# An antibody Fv against the acyl-coenzyme A thioesterase THEM4

The binder covers a surface of bacterial THEM4 made up of the end of a helix, neighbouring strands, a loop rich in basic side chains and the C-terminal tail. Every structure and binding outcome here is a computed prediction, and none comes from an assay.

Target sequence: METADRDKYGFCFACGKKNPIGLKLDFRFEDEKARAEFTPGPYHESWNGVFHGGLLAVCLDEAFGYVLYFQGLKGMTARMEMRIRKTVRTGQKILLTGEVRKRTRKIVETYARAEFEDGTLAAEATAAMYLADRDSPKSSD

Starting antibody: VH: QVQLVQSGAEVKKPGASVKVSCKASGYTLTDYNMSWVRQAPGQGLEWMGVIFKHGLTRYAQKLQGRVTMTTDTSTSTAYMELRSLRSDDTAVYYCARQQYDAMAVWGQGTTVTVSS VL: DIQMTQSPSSLSASVGDRVTITCRASEDVYDLLSWYQQKPGKAPKLLIYASDDLYTGVPSRFSGSGSGTDFTLTISSLQPEDFATYYCQQSQKRSTFGQGTKLEIK

Residues are numbered sequentially along each chain, not by an antibody convention. At the outset, the heavy-chain CDR-H2 loop lies against target residues Tyr69 to Gly72, CDR-H3 reaches the tail, and the light chain covers target Lys102 to Arg105. Each variant is compared with the parent sequence, meaning the best design so far.

1. The variant has glycine in place of heavy-chain His54 and Leu56. Predicted direction of binding: downward. In CDR-H2, His54 packs against and hydrogen-bonds to target Tyr69, while Leu56 rests on target Glu2, Phe29 and Phe70. The glycines only graze the phenylalanines. Lost packing and a more flexible loop may both contribute, and the parent stays.

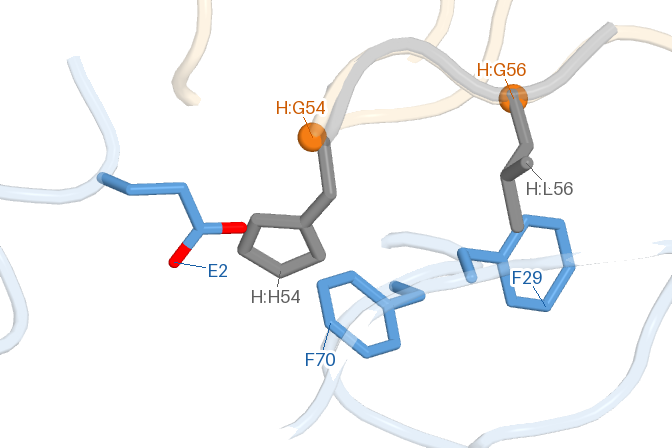
Glycines replace heavy-chain His54 and Leu56 near target Glu2, Phe29 and Phe70, with the old binder laid onto the new pose, old side chains gray, new residues orange and target residues blue. Throughout, dashed lines are the polar contacts of just the one model drawn; some don't hold up in repeat predictions, and the text doesn't count them.

2. Against the parent sequence, a heavy chain with glutamate in place of Asp31, asparagine in place of Tyr32, aspartate in place of His54 and glutamine in place of Asp101 is predicted to make a far poorer binder. No reliable complex emerges. Tyr32 hydrogen-bonds to target Asp141 and His54 to target Tyr69, whereas the original aspartates make no lasting contact. Shortening the contacting side chains may matter, but no mutation is isolated.

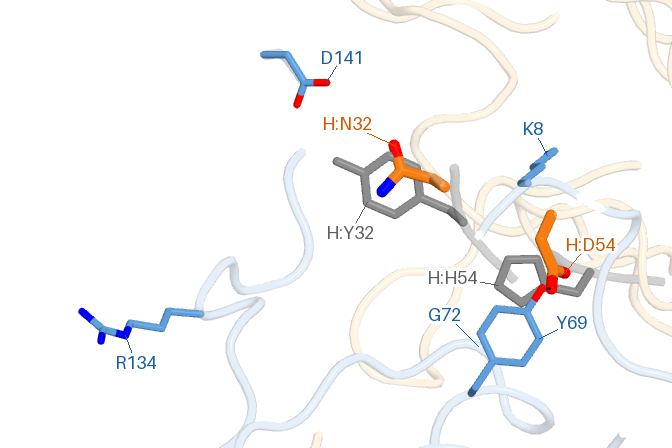
Aspartate replaces heavy-chain His54 and asparagine replaces Tyr32, shown with target Lys8, Tyr69 and Asp141.

3. The binder is altered by asparagine, methionine and tryptophan in place of heavy-chain Phe52, Lys53 and His54, respectively, and glutamate in place of light-chain Lys93. Its predicted grip is greatly loosened, and its placement becomes uncertain. The heavy-chain mutations rewrite a stretch that packs against target Gln71, Gly72 and Tyr69, which makes them likelier causes than the loss of Lys93, a residue without steady contact.

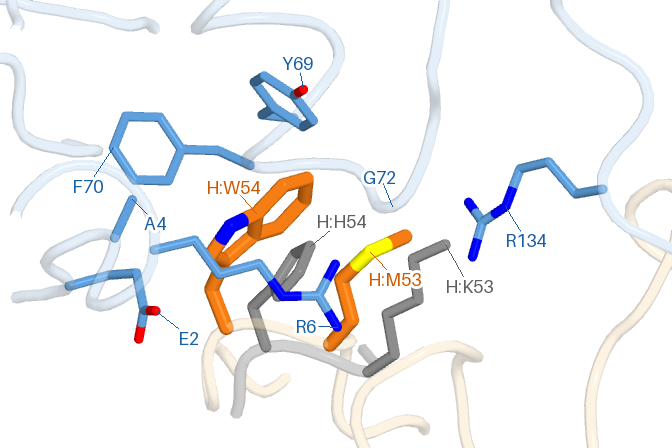
Tryptophan replaces heavy-chain His54 and methionine replaces Lys53 near target Tyr69, Phe70 and Gly72.

4. The sole mutation is asparagine in place of heavy-chain Lys53. Predicted binding moves sharply downward, with no dependable docking. Lys53 lies against target Gly72, close to the like charge of target Arg134. Removing that repulsion might seem helpful, but the long lysine side chain perhaps supplies packing that asparagine cannot. The contacts do not explain so large a loss.

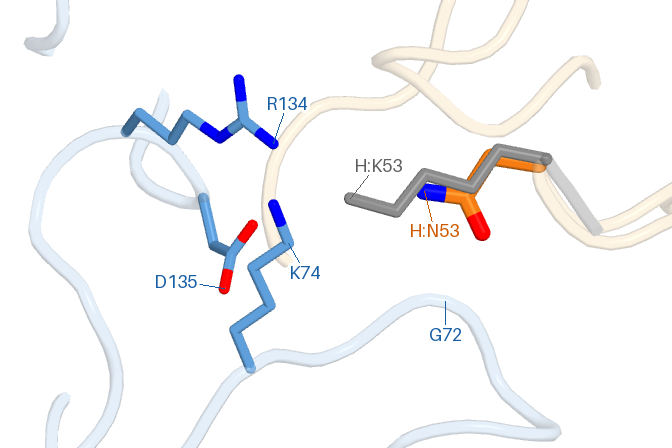
Asparagine replaces heavy-chain Lys53 near target Gly72, Arg134 and Asp135, with the variant laid onto the parent's pose.

5. Against the parent sequence, tryptophan in place of heavy-chain Phe52 is predicted to give a better binder. Phenylalanine packs only against target Gln71, while the larger indole also reaches target Phe29, probably burying more nonpolar surface. Elsewhere, light-chain Arg94 gains a salt bridge to target Glu32. This variant becomes the parent.

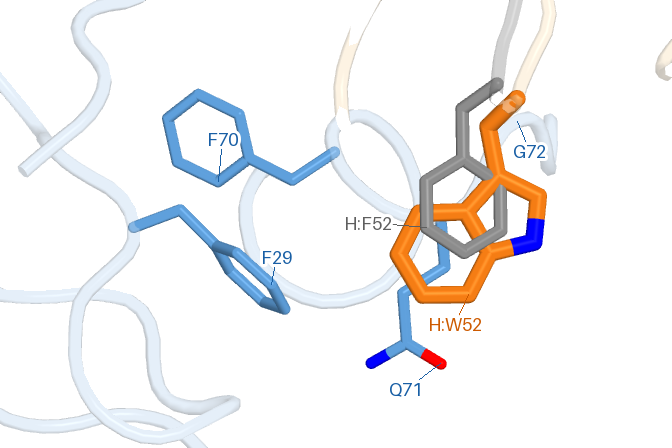
Tryptophan replaces heavy-chain Phe52 beside target Phe29, Phe70, Gln71 and Gly72.

6. The heavy chain receives arginine in place of His54 and glutamate in place of Gln99. Its modelled grip is much loosened, and no trustworthy complex forms. His54 packs against target Tyr69. Gln99, in CDR-H3, rests on target Pro137 and hydrogen-bonds to the backbone of Ser136. Glutamate keeps glutamine's shape but cannot donate a hydrogen bond, a possible cause that this pair does not isolate.

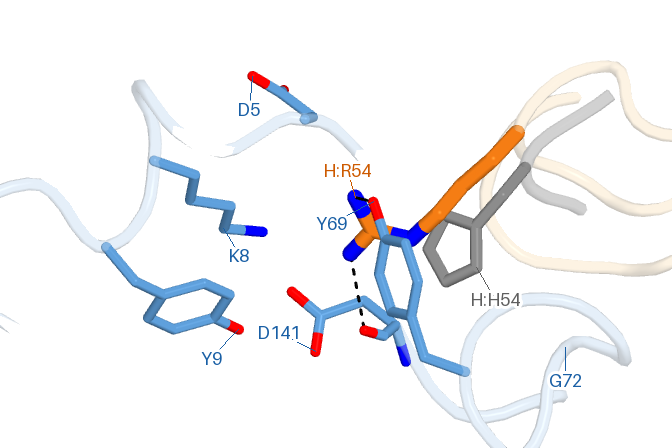
Arginine replaces heavy-chain His54 near target Asp5, Lys8 and Tyr69.

7. The variant combines phenylalanine in place of heavy-chain Tyr100 with light-chain phenylalanine in place of Leu32, glutamate in place of Asp53 and threonine in place of Leu54. Predicted binding falls steeply, leaving the complex unresolved. Tyr100 sits between the target's basic loop and tail, hydrogen-bonding to both. Leu32 packs against target Arg103 and Thr104, Asp53 pairs with target Arg105, and Leu54 makes no steady contact. Even conservative mutations may together upset this closely fitted region.

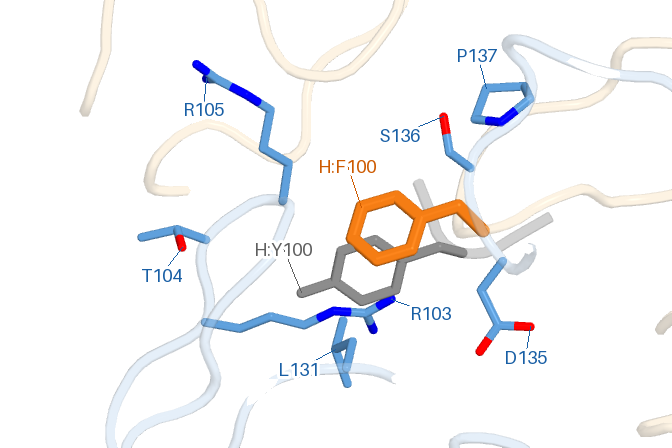
Phenylalanine replaces heavy-chain Tyr100 among target Arg103, Thr104, Arg105, Leu131 and Asp135.

8. Against the parent sequence, histidine in place of heavy-chain Arg58 is predicted to leave a far poorer binder, with no secure placement. Arg58, in CDR-H2, forms a salt bridge with target Glu32 and a hydrogen bond to target Gln71, despite the nearby positive charge of target Arg103. Histidine is shorter and mostly neutral, so it probably cannot sustain these interactions.

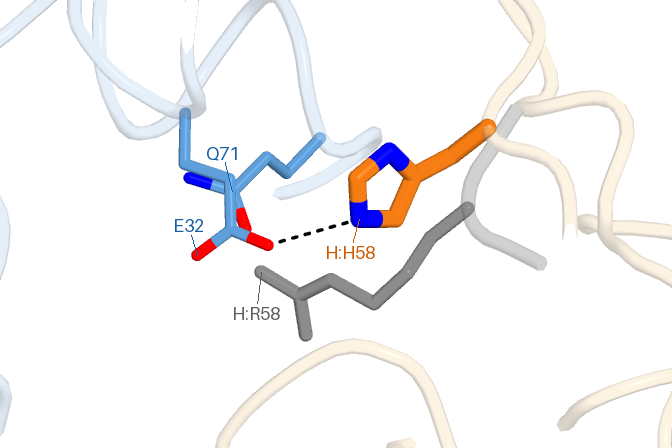
Histidine replaces heavy-chain Arg58 near target Glu32 and Gln71.

9. The binder is altered by tryptophan in place of heavy-chain Tyr32 and asparagine in place of light-chain Asp31. Its predicted grip is greatly loosened, and docking is unreliable. Tyr32 hydrogen-bonds to target Asp141. Asp31, in CDR-L1, packs against target Thr104 and holds target Arg105 by both a salt bridge and a hydrogen bond to its backbone. Losing that charge is a plausible cause, though tryptophan's bulk could also matter.

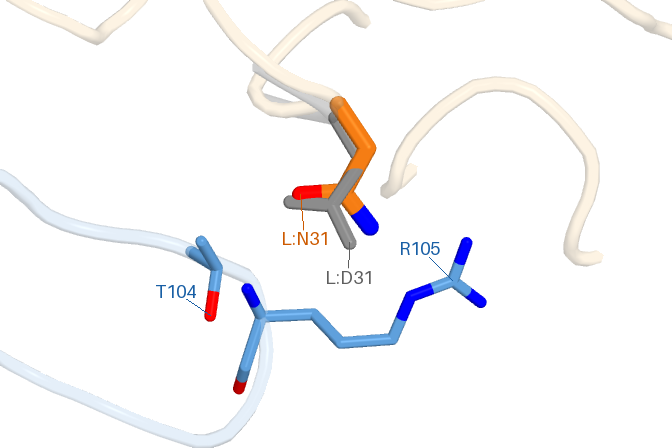
Asparagine replaces light-chain Asp31 beside target Thr104 and Arg105, with the variant laid onto the parent's pose.

10. The heavy chain takes phenylalanine in place of Tyr32, arginine in place of His54, aspartate in place of Gln98 and arginine in place of Tyr100. Predicted direction of binding: upward. Phe32 gives up the hydrogen bond to target Asp141, and position 98 remains out of contact. Arg54 keeps target Tyr69 and adds Phe70. Arg100 packs less widely than tyrosine, retaining target Leu131 and Asp135, but hydrogen-bonds to the backbone of target Arg105 and Ala132. Heavy-chain Gln99 now engages target Asp135, and heavy-chain Asp101 pairs with target Arg103. Light-chain Gln92 loses a hydrogen bond to target Arg103, and light-chain Arg94 its salt bridge. The mutations are carried forward together, with none singled out for credit. Arg54 is acceptable here, which shifts suspicion in variant 6 toward Glu99.

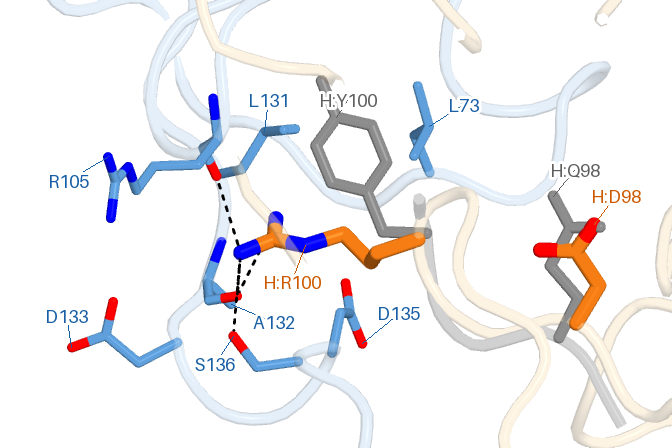
Arginine replaces heavy-chain Tyr100 and aspartate replaces Gln98, shown with target Arg105, Leu131, Ala132 and Asp135.

11. Against the parent sequence, serine in place of heavy-chain Asn33 with proline in place of light-chain Asp31 is predicted to give a far poorer binder. Serine loses asparagine's faint touch on target Gln71 and Gly72. Proline still packs against target Thr104 and Arg105, but forms neither the salt bridge nor the hydrogen bond. Other contacts shift, and new salt bridges from heavy-chain Lys53 to target Asp135 and light-chain Asp28 to target Lys102 apparently fail to compensate. As in variant 9, the missing aspartate is a likely cause.

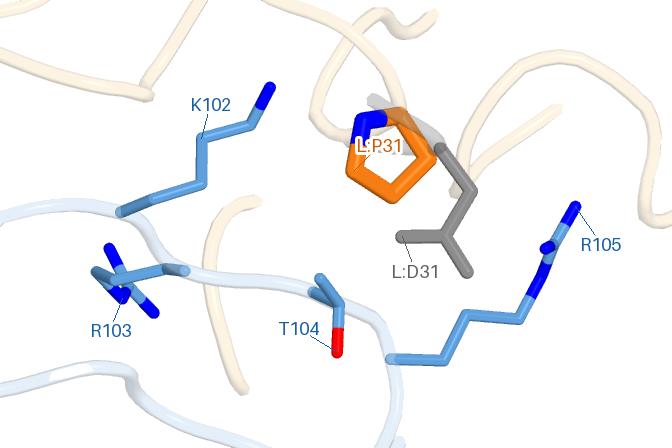
Proline replaces light-chain Asp31 beside target Lys102, Arg103, Thr104 and Arg105.

12. The binder receives heavy-chain tyrosine in place of Arg54, valine in place of Arg58 and valine in place of Ala102, plus tryptophan in place of light-chain Tyr30. Its computed grip is much loosened, with no convincing complex. In the parent, Arg54 covers target Tyr69 and Phe70, Ala102 brushes target Pro137, and Tyr30 lies on target Lys102 and Thr104. Valine cannot replace the salt bridge from Arg58 to target Glu32, and variant 8 suggests that this loss could suffice.

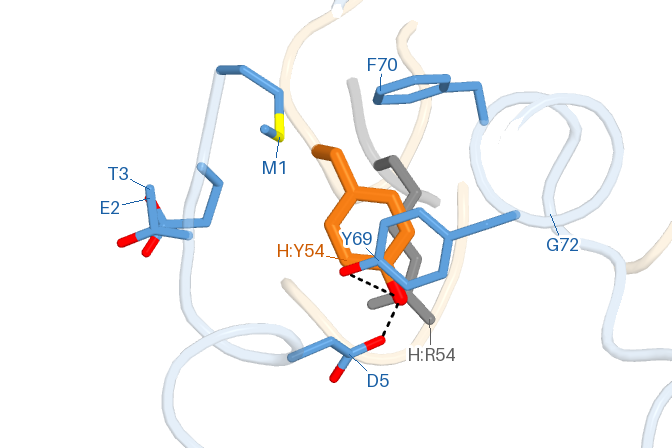
Tyrosine replaces heavy-chain Arg54 near target Glu2, Tyr69 and Phe70.

13. The variant has alanine in place of heavy-chain Leu56 and arginine in place of light-chain Leu54. Predicted binding moves upward, and both mutations enter the parent. Ala56 keeps target Phe29 and trades Phe70 for Glu2, while light-chain position 54 makes no steady contact before or after. Heavy-chain Trp52 gains a hydrogen bond to the backbone of target Gln71 as heavy-chain Arg58 loses its bond to that residue. Alanine may let the loop settle while retaining packing that glycine lacks, but neither mutation is tested alone.

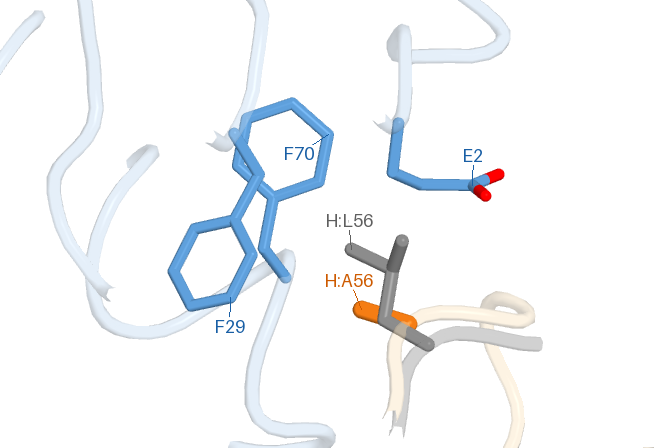
Alanine replaces heavy-chain Leu56 near target Glu2, Phe29 and Phe70.

14. Against the parent sequence, arginine in place of heavy-chain Gly26 is predicted to leave the binder essentially unchanged. Neither residue makes lasting contact from this CDR-H1 position, so the added charge presumably finds no partner. The parent keeps glycine.

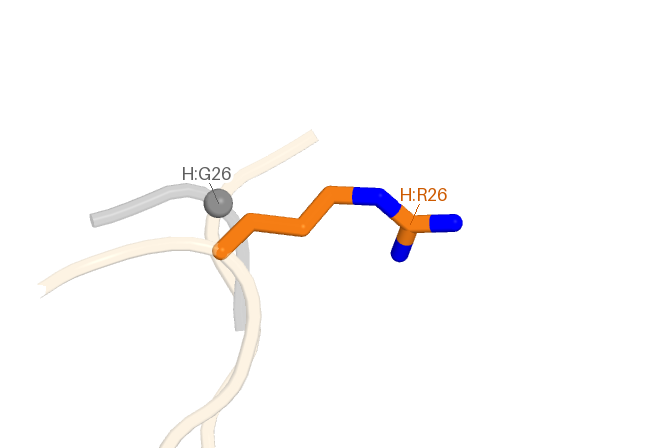
Arginine replaces heavy-chain Gly26, with no target residue near enough to draw.

15. The binder is altered by heavy-chain aspartate in place of Gly26 and isoleucine in place of Arg97, with light-chain leucine in place of Tyr30 and glycine in place of Thr56. Its predicted grip is greatly loosened, and its position is uncertain. Gly26 is out of contact, and Thr56 only skims target Lys138. The likelier losses are the salt bridge from Arg97 to target Asp141 and the hydrogen bond from Tyr30 to target Lys102, which aliphatic side chains cannot make.

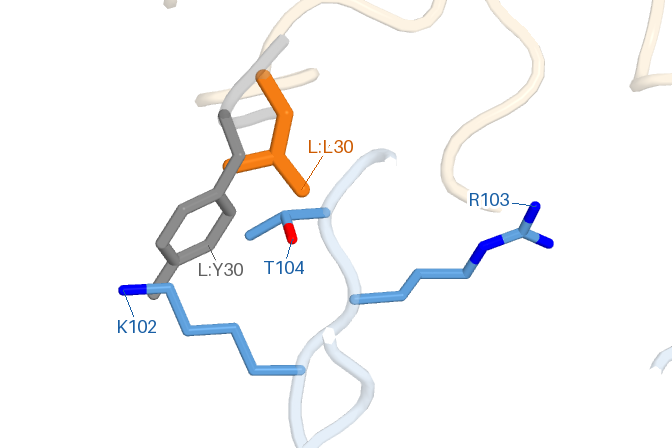
Leucine replaces light-chain Tyr30 beside target Lys102, Arg103 and Thr104.

16. The heavy chain takes phenylalanine in place of Trp52, lysine in place of Arg54, glutamate in place of Gln99 and tyrosine in place of Arg100. Predicted direction of binding: steeply downward. Phe52 still packs against target Gln71 but loses the backbone hydrogen bond and the contact with target Phe29. Lys54 keeps target Tyr69. Glu99 shifts its hydrogen bond from target Ser136 to Lys138, and Tyr100 leaves target Leu131 for Asp133 and Arg134. Heavy-chain Arg97 loses target Asp141, although heavy-chain Val2 gains target Ser140 and heavy-chain Arg58 regains its bond to target Gln71. Undoing variant 5 and rearranging the hold on the tail probably both contribute.

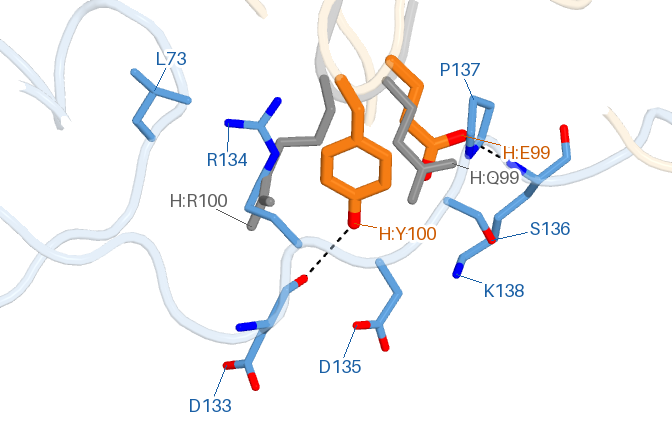
Tyrosine replaces heavy-chain Arg100 and glutamate replaces Gln99 along target Asp133 to Lys138.

The best design overall is variant 13, which has a confidently modelled interface and is predicted to bind far better than the starting antibody. It carries heavy-chain Phe32, Trp52, Arg54, Ala56, Asp98 and Arg100, and light-chain Arg54.

Final antibody: VH: QVQLVQSGAEVKKPGASVKVSCKASGYTLTDFNMSWVRQAPGQGLEWMGVIWKRGATRYAQKLQGRVTMTTDTSTSTAYMELRSLRSDDTAVYYCARDQRDAMAVWGQGTTVTVSS VL: DIQMTQSPSSLSASVGDRVTITCRASEDVYDLLSWYQQKPGKAPKLLIYASDDRYTGVPSRFSGSGSGTDFTLTISSLQPEDFATYYCQQSQKRSTFGQGTKLEIK

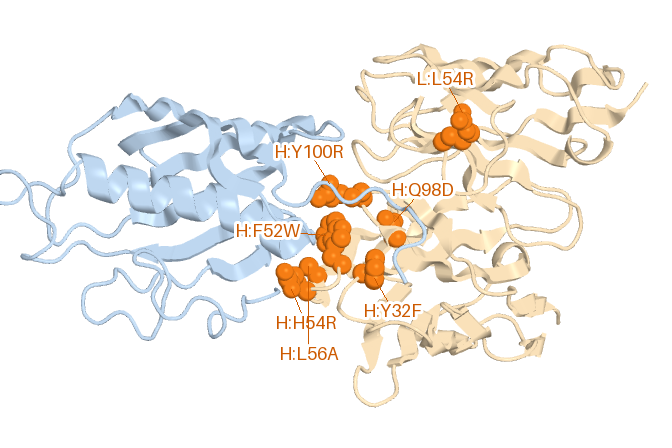
The final complex shows the target in pale blue, the binder in pale orange and the side chains that differ from the start as orange spheres.

Around the target's helix, the predictions favor a large aromatic at heavy-chain position 52, spanning target Phe29 and Gln71. They favor heavy-chain Lys53 against target Gly72 and the long, charged heavy-chain Arg58 against target Glu32. Single mutations support each of these preferences. Heavy-chain Arg54 on target Tyr69 and the small heavy-chain Ala56 on target Phe29 are supported only in combinations.

At the basic loop, the predictions favor acidic partners: light-chain Asp31, Asp52 and Asp53 around target Arg105, and heavy-chain Asp101 at target Arg103. Light-chain Tyr30 and Leu32 supply packing beside them. Toward the tail, they favor heavy-chain Arg97 paired with target Asp141, a neutral heavy-chain Gln99 at target Ser136, and heavy-chain Arg100 on target Leu131, with light-chain Tyr49 and Tyr55 against target Pro137.

The predictions argue against shortening heavy-chain Lys53 or Arg58 and against placing glycine at both heavy-chain positions 54 and 56. On less direct evidence, they also disfavor removing the charge of light-chain Asp31 or heavy-chain Arg97, replacing light-chain Tyr30, and putting glutamate at heavy-chain position 99.